# Reading a minibinder's interface with phosphoglycolate phosphatase

The binder covers a patch of bacterial phosphoglycolate phosphatase formed by two helices, a loop and the start of a strand. Charged side chains surround exposed nonpolar ones there.

Target sequence: MYKNVIFDLDGTLLNTLEDLAAAVNWVCAQHGWPAHRVEEYKYFVGNGAPKLLERVVPPEVEITEELRRVTLEEFTERYNAHKEDKTTAYPGMPKAVRQLREAGLTLAVLSNKPHDAAFPVVERYYPGVFHAVQGALPGVPVKPDPTLLHRLMGELGAAADDTLFVGDSSVDIRTAKNGGLTSCGVLWGFRTRRELEEEGADFIAETARELVELILA

Starting minibinder, 69 residues: DLYVRKLEELMREFNRAYEELGSASDEEYEKMLALYRRYREKLEENPEKGDEFIREFRRELREVVRAAR

Predicted structure:
């Protein structure tokens, strides 16, 4: 049925929460701002690095363009040096994507993580499995805007009616809708079943095995 | 970033060889993956030698595909 699967990265393929939280909390420390708990970052992550950093600025601090630029540079340098410290693949997912590849499906990643950070971590944890990996590019809208989704699909030769979008948040479900794709929300990532259902996920998977069974059914 | 650009080229070479092979056995896949990891390490250490490493990687991958036939 499906010929193509496009995956989100953070919260879907890789548990990156602790490394993201550590890098942003380091930035907070440089500016004298309070740190946030790791669990809070589940709700800060997903809309790109600029938005992530905006969300941790204390309410009494004015967010200027200079502050946006400085914090983004600080985060980028810090995160890139530490992005693999605690990051792991979710249980069963490396085996699942290999099974899909062996079944002849085209596999890709679409992430709001900056491309230069996203590409190496995908290839470290999922080497030789994905046909394409696309992270965020400067000046190009991120998910849920379909611009990069359409570019990726064009690169893959993928048609909307045989392509599944898999992700762990409403951003991914909305991206699939904006691109005319069927969506599958996963429950092992950052966000809740309620969020995925409220955004209208076409399918929900609780485990990597269930995801494979759904795709190959 | 030069490393990322060359890593992207490395991935494309891997995918091309995998598709040429068609259906890889677990043993064949692991051989290809071991090569991929080794050349990724070489690229990470010396990205300026990237074109040389990619040519060597392509050659070794072609031998794996050829041996499988």
């Amino acid at each position: 049925m499906y010929k193509n699967v496009i995956f989100d990265l953070d919260g879907t393929l890789l548990n990156t929460l602790e490394d993201l939280a550590a890098a942003v909390n380091w930035v907070c420390a440089q500016h004298g701002w309070p740190a946030h708990r790791v669990e809070e970052y589940k709700y800060f992550v997903g809309n790109g690095a600029p938005k992530l950093l905006e969300r941790v600025v204390p309410p009494e601090v004015e967010i200027t363009e200079e502050l946006r630029r400085v914090t983004l540079e600080e985060f980028t340098e810090r995160y890139n040096a530490h992005k693999e410290d605690k990051t792991t693949a979710y249980p069963g997912m490396p085996k699942a994507v290999r099974q899909l590849r062996e079944a002849g499906l085209t596999l890709a990643v679409l992430s709001n993580k900056p491309h230069d950070a996203a590409f190496p971590v995908v290839e470290r944890y999922y080497p030789g499995v994905f046909h394409a990996v696309q992270g965020a590019l400067p000046g190009v809208p991120v998910k849920p805007d379909p611009t990069l989704l359409h570019r990726l699909m064009g690169e893959l030769g993928a048609a909307a009616d045989d392509t599944l979008f898999v992700g762990d948040s409403s951003v991914d479900i909305r991206t699939a809708k904006n691109g005319g794709l069927t969506s599958c929300g996963v429950l092992w990532g950052f966000r809740t079943r309620r969020e995925l259902e409220e955004e209208g996920a076409d399918f929900i998977a609780e485990t990597a095995r269930e995801l494979v069974e759904l795709i190959l059914a | 970033d030069l490393y990322v650009r060359k890593l992207e080229e490395l991935m494309r070479e891997f995918n091309r060889a995998y598709e040429e092979l068609g259906s890889a056995s677990d043993e064949e896949y692991e051989k290809m993956l071991a090569l991929y990891r080794r050349y990724r390490e070489k690229l990470e250490e010396n990205p300026e030698k990237g074109d040389e490493f990619i040519r060597e990687f392509r050659r070794e991958l072609r031998e794996v595909v050829r041996a499988a036939r």

All structures and outcomes here are computed, and none has been tested experimentally. Each mutant is built on the best design so far and compared with it. Changes always refer to the binder.

## Helix 1 and the adjoining loop

Q: Binder Asn15, in helix 1, hydrogen-bonds to target Arg101 and the Phe130 backbone, while loop residue Ser23 makes no steady contact. Does p.Asn15Gln + p.Ser23Lys reduce predicted affinity?

A: No, it stays about the same, and the starting design is kept. Gln15 preserves both bonds and adds one to the target's Gly128 backbone, without net benefit. Lys23 makes no steady contact.

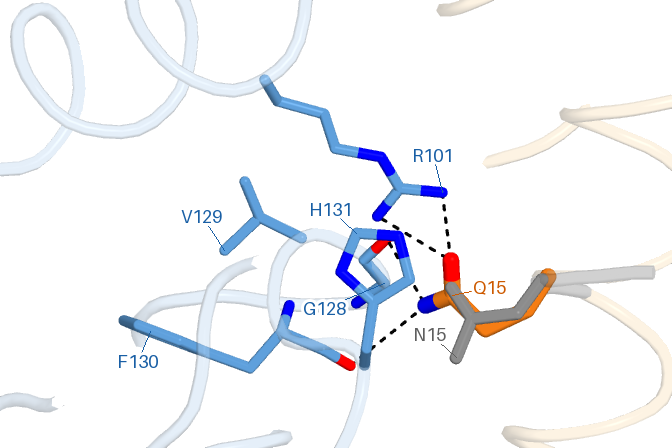
p.Asn15Gln near target Arg101, Gly128 and Phe130, with the old side chain gray, the new one orange and target residues blue. In every panel, a dashed line is a polar contact in that particular model; the text counts only contacts that most of the models share.

Q: Binder Tyr18, in helix 1, lies against target Arg101. If you tried p.Tyr18Arg, what would you anticipate?

A: A decline in predicted binding. Arg18 hydrogen-bonds to the target's Gly128 backbone but sits near Arg98 and Arg101. Trading an aromatic contact for like-charge repulsion probably explains the loss.

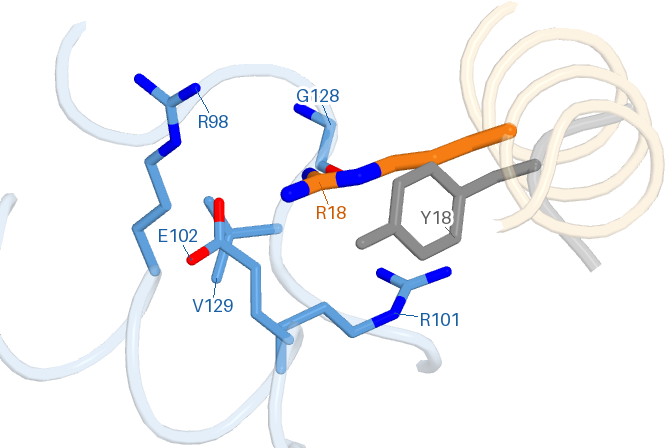
p.Tyr18Arg near target Arg98, Arg101 and Gly128.

Q: Binder Phe14 rests on target Gly128, and Glu19 grazes target His131. How does p.Phe14Tyr + p.Glu19Arg compare with the best design so far?

A: It is predicted to underperform badly, with no reliable bound pose. The added hydroxyl may fit poorly against the loop, or the reversed charge may repel the target's arginines.

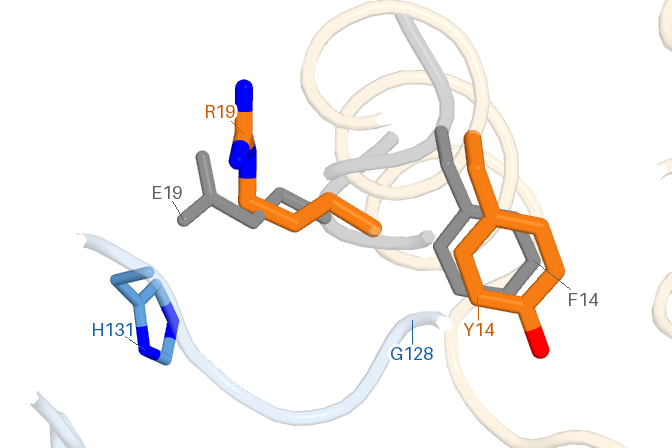
p.Phe14Tyr + p.Glu19Arg near target Gly128 and His131.

Q: Binder Leu7 contacts target Phe119, Pro120 and Glu123, while Tyr18 covers Arg101. How does p.Leu7Glu + p.Tyr18Trp alter recognition?

A: Predicted recognition worsens sharply, and the binder's placement becomes uncertain. Glu7 would put a negative charge on a nonpolar patch beside target Glu123, although the larger ring at 18 could also be responsible.

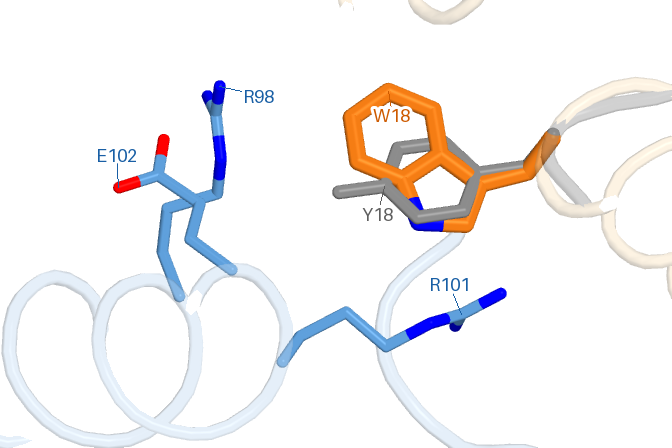
p.Tyr18Trp, laid onto the earlier design's pose, near target Arg98, Arg101 and Glu102.

Q: Binder Val4 touches target Asp116 and Pro120, and Met11 touches Phe119, Glu123 and His131. Does p.Val4Leu + p.Met11Asn improve binding, or is it a liability?

A: It is a large predicted liability, leaving no trustworthy pose. Asparagine may be too short to cover target Phe119, and leucine may crowd the space that valine fills.

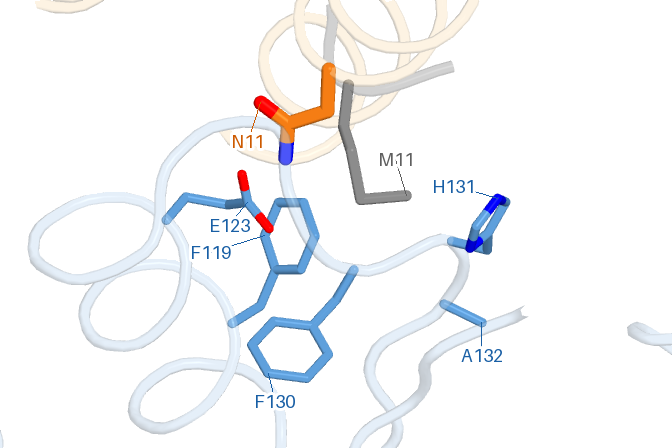
p.Met11Asn near target Phe119, Glu123 and His131.

## Contacts along both helices

Q: Binder Leu7 sits on target Phe119, Pro120 and Glu123, and Leu33, in helix 2, meets Pro127. Does p.Leu7Val + p.Leu33Phe reduce predicted affinity?

A: Yes, greatly, and no dependable complex emerges. Both changes stay hydrophobic, so shape may be the problem: valine has less reach and suits helices less well, while phenylalanine needs more room.

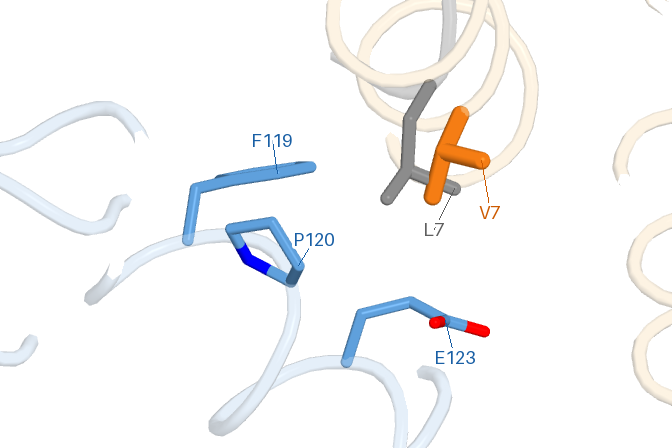
p.Leu7Val near target Phe119, Pro120 and Glu123.

Q: Binder Asn15 bonds to target Arg101 and the Phe130 backbone, and Glu19 brushes His131. What would you expect from p.Asn15Glu + p.Glu19Ile?

A: A steep decline in predicted binding, with the pose unresolved. Unlike an amide, glutamate cannot donate a hydrogen bond to a backbone carbonyl. Isoleucine also removes a charge that may complement this surface.

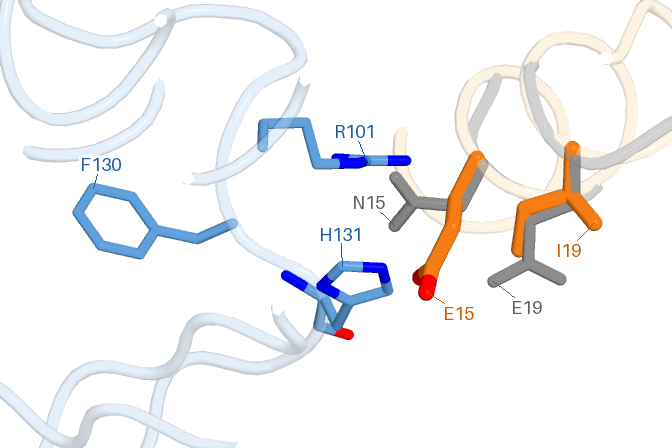
p.Asn15Glu + p.Glu19Ile, laid onto the earlier design's pose, near target Arg101, Phe130 and His131.

Q: Binder Ser23, between helices 1 and 2, has no steady target contact. How does p.Ser23Lys alone compare with the best design so far?

A: It is predicted to outperform it and is carried forward. Lys23 makes no steady contact either, so the contacts do not explain the gain. The earlier tie suggests that Gln15 offsets this benefit in that background.

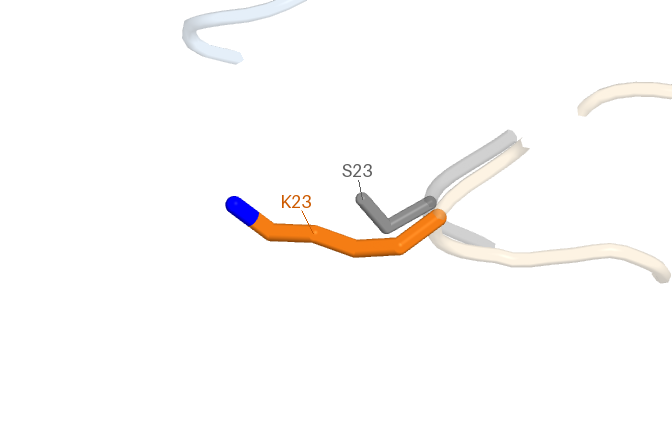
p.Ser23Lys, with no target residue close enough to draw.

Q: Early in helix 1, binder Tyr3 touches target Pro120, and Glu8 lies against Phe119. How does p.Tyr3Phe + p.Glu8Leu alter recognition?

A: Modelled recognition is far worse, with no convincing pose. Both changes remove polar groups, suggesting that extra hydrophobicity is not enough at this edge.

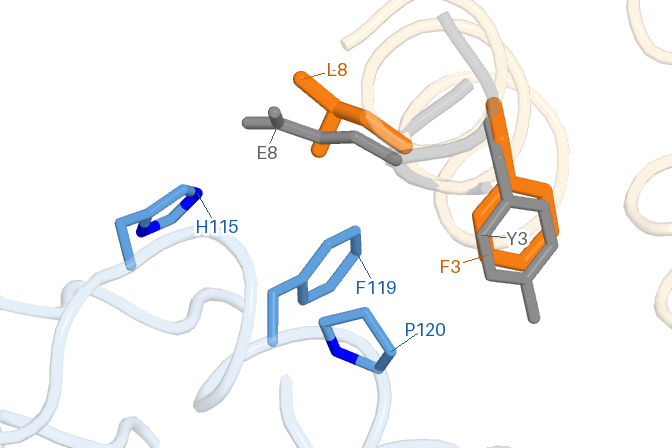
p.Tyr3Phe + p.Glu8Leu near target His115, Phe119 and Pro120.

Q: Binder Val4 now contacts target Asp116, Phe119 and Pro120, and Tyr18 still covers Arg101. Is p.Val4Gln + p.Tyr18Phe a help or a liability?

A: It is a serious predicted liability, and the binder cannot be placed reliably. Glutamine may fit valine's compact site poorly, or Tyr18's hydroxyl may matter. The pair does not separate these possibilities.

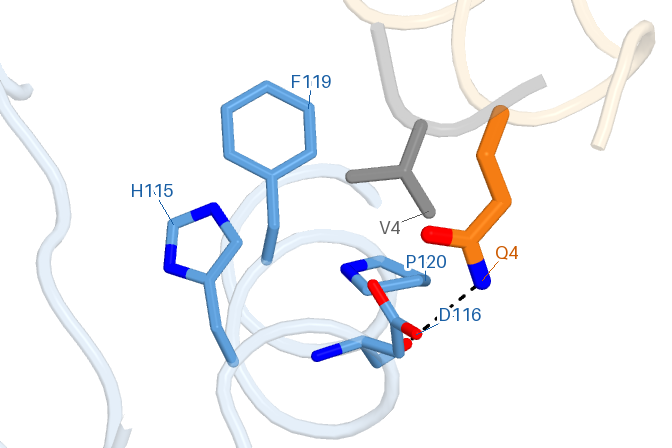
p.Val4Gln near target Asp116, Phe119 and Pro120.

Q: At the binder's tip, Asp1 lies near the like-charged target Asp116, while Tyr18 rests on Arg101. Does p.Asp1Tyr + p.Tyr18Leu reduce predicted affinity?

A: Yes, it does. Tyr1 settles against target Asp116, but Leu18 only skims Arg101 and Gly128. Binder Glu19 and Asp26 lose their salt bridges to Arg101 and Arg98, respectively. Binder Glu30 now pairs with Arg98 and Tyr29 bonds to the Gly128 backbone, but this apparently cannot replace the lost contacts.

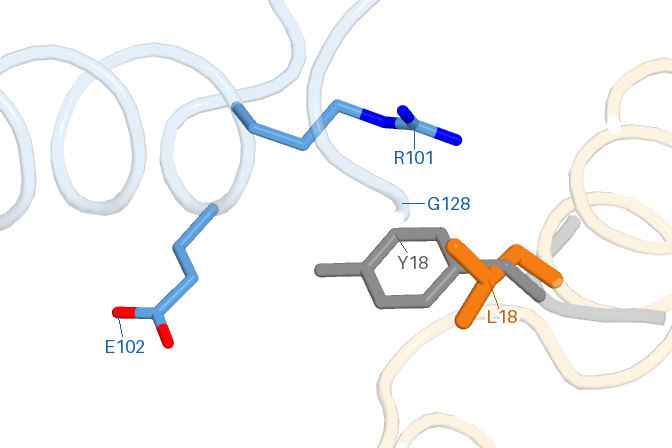
p.Tyr18Leu near target Arg101, Glu102 and Gly128.

## The charged rim and the nonpolar centre

Q: In the best design so far, binder Glu19 forms a salt bridge with target Arg101. If you tried p.Glu19Arg alone, what would you anticipate?

A: A large predicted decline, with no credible pose. Attraction to Arg101 probably turns into repulsion. This change might also suffice to explain the earlier result with Tyr14.

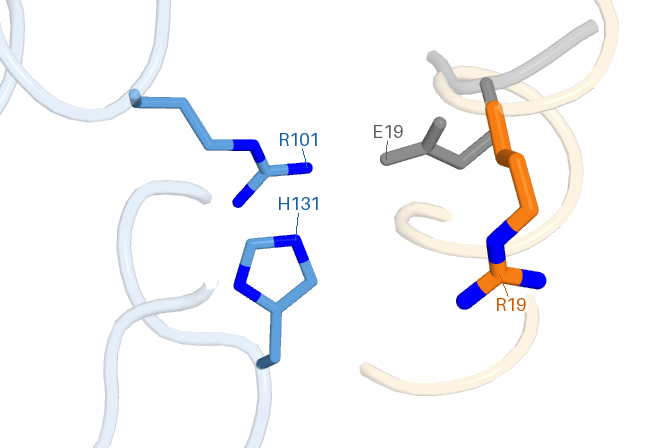
p.Glu19Arg near target Arg101 and His131.

Q: Binder Val4 touches target Asp116, Phe119 and Pro120. Tyr36, in helix 2, hydrogen-bonds to Glu123 and lies against it and Pro127. How does p.Val4Met + p.Tyr36Trp measure up?

A: It is predicted to fall far short, and its placement is uncertain. Both side chains grow, which may cause crowding, and tryptophan lacks the hydroxyl that can bond to target Glu123.

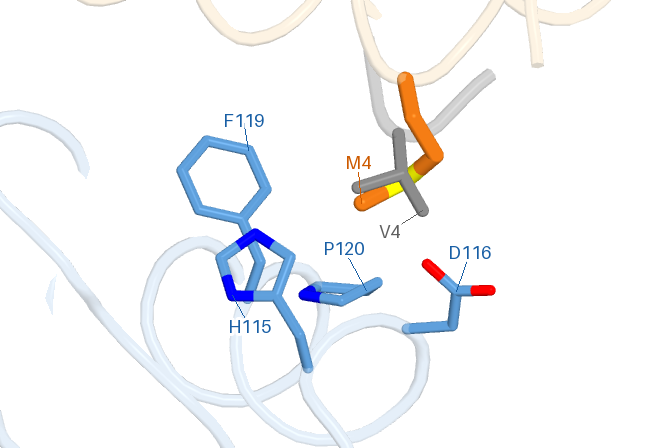
p.Val4Met near target Asp116, Phe119 and Pro120.

Q: In helix 2, binder Tyr29 lies against target Arg98, while Glu41 has no steady partner. How does p.Tyr29Met + p.Glu41Asp alter recognition?

A: Predicted recognition improves, and both changes are kept. Asp41 forms a salt bridge with target Arg124, while Met29 only grazes Arg98. Binder Glu19 and Asp26 lose their salt bridges, and Asp26 no longer sits near the like-charged target Glu102. The new bridge may drive the gain, but neither change is tested alone.

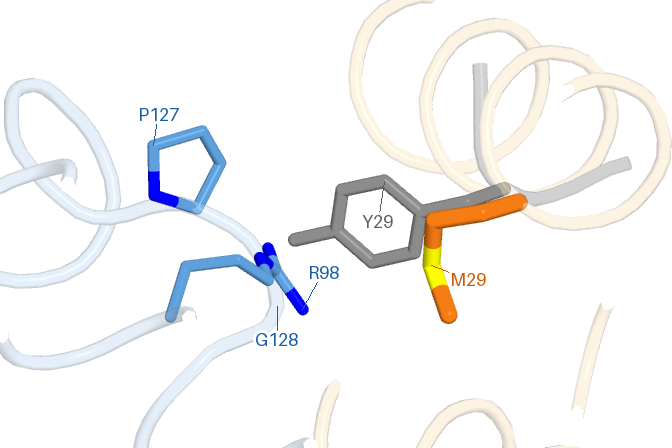
p.Tyr29Met near target Arg98, Pro127 and Gly128.

Q: Binder Tyr3 touches target Pro120, and Glu19 now only brushes Arg101 and His131. Does p.Tyr3Trp + p.Glu19Gln improve binding, or is it a liability?

A: It is a major predicted liability. Trp3 still meets Pro120, and Gln19 has no steady contact. These small differences explain little, though a negative charge near Arg101 may help even without a salt bridge.

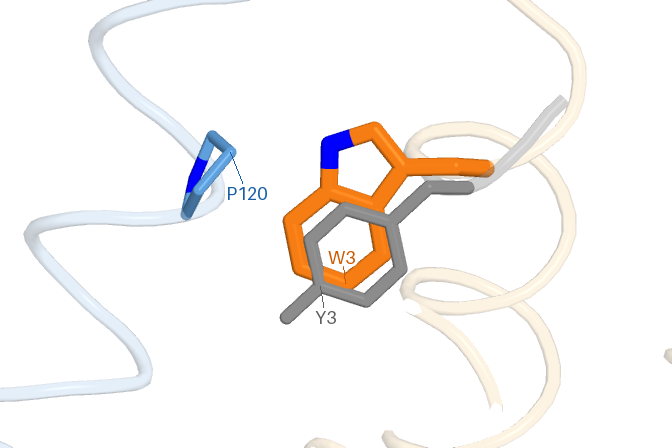
p.Tyr3Trp near target Pro120.

Q: Binder Glu8 rests on target Phe119, and Tyr18 on Arg101. Does p.Glu8Ser + p.Tyr18Lys reduce predicted affinity?

A: Yes, by a wide margin. Ser8 still touches Phe119, and Lys18 gains a salt bridge with target Glu102 but no longer covers Arg101. As with Arg18, a new polar contact seems a poor substitute for tyrosine, although Ser8 may share the cost.

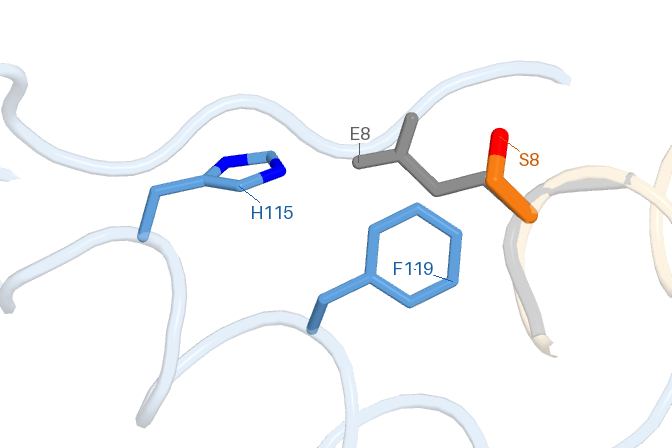
p.Glu8Ser near target His115 and Phe119.

## The target's loop and its flanks

Q: Binder Phe14 covers target Gly128, while Leu33 lightly touches Arg98, Pro127 and Gly128. What would you expect from p.Phe14Thr + p.Leu33Met?

A: A marked decline in predicted binding. Thr14 hardly reaches Gly128, and Met33 contacts target Val129. Binder Met11 trades target Glu123 for Ala132, and Asn15 moves its backbone bond from Phe130 to His131. Losing the broad ring over the glycine may let the helix slip.

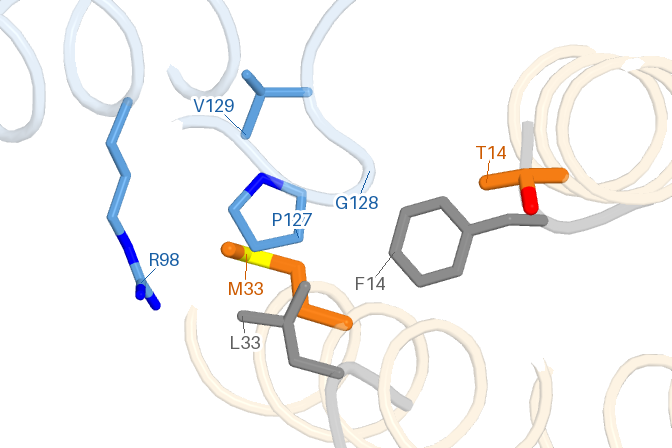
p.Phe14Thr + p.Leu33Met near target Pro127, Gly128 and Val129.

Q: Binder Met11 contacts target Phe119, Glu123 and His131, and Asn15 bonds to Arg101 and the Phe130 backbone. How does p.Met11His + p.Asn15Gln compare with the best design so far?

A: It is predicted to outperform it, and both changes are kept. His11 lies against target Phe119 and bonds to the Phe130 backbone, while Gln15 bonds to Arg101 and the Gly128 backbone. Binder Arg37 gains contact with Pro127, though Tyr3 leaves Pro120, Val4 leaves Phe119 and Asp26 returns near Glu102. Histidine may combine polarity with coverage that asparagine lacks. Gln15 brought no gain earlier, so its value may depend on its neighbours.

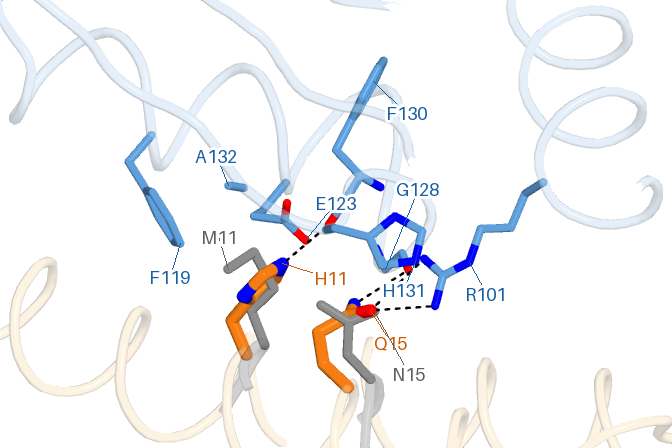
p.Met11His + p.Asn15Gln near target Arg101, Phe119, Gly128 and Phe130.

## What this surface asks of a binder

The best design overall carries p.Met11His + p.Asn15Gln + p.Ser23Lys + p.Tyr29Met + p.Glu41Asp. It is predicted to bind far better than the start, with a confidently modelled interface.

Final sequence: DLYVRKLEELHREFQRAYEELGKASDEEMEKMLALYRRYRDKLEENPEKGDEFIREFRRELREVVRAAR

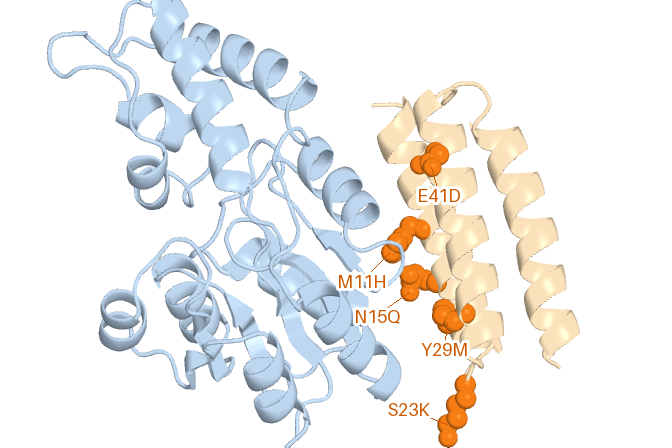
The final complex, with the target pale blue, the binder pale orange and side chains that differ from the start as orange spheres.

The predictions favor compact nonpolar side chains, binder Val4 and Leu7, on the target patch around Phe119 and Pro120, with Glu8 touching Phe119 and bonding to His115. They favor aromatic rings at binder Phe14 over Gly128, Tyr18 against Arg101 and Tyr36 beside Glu123 and Pro127. His11 and Gln15 together supply hydrogen bonds to the target loop's backbone. At the rim, binder Arg40 bonds to the Glu123 backbone and Asp41 pairs with Arg124, while Lys23 helps without steady contact.

The clearest thing to avoid is positive charge at binder position 18 or 19, near target Arg101. Mutants that replace Val4, Leu7, Phe14 or Tyr36 also fare poorly in the predictions, though each carries a second change that may share responsibility.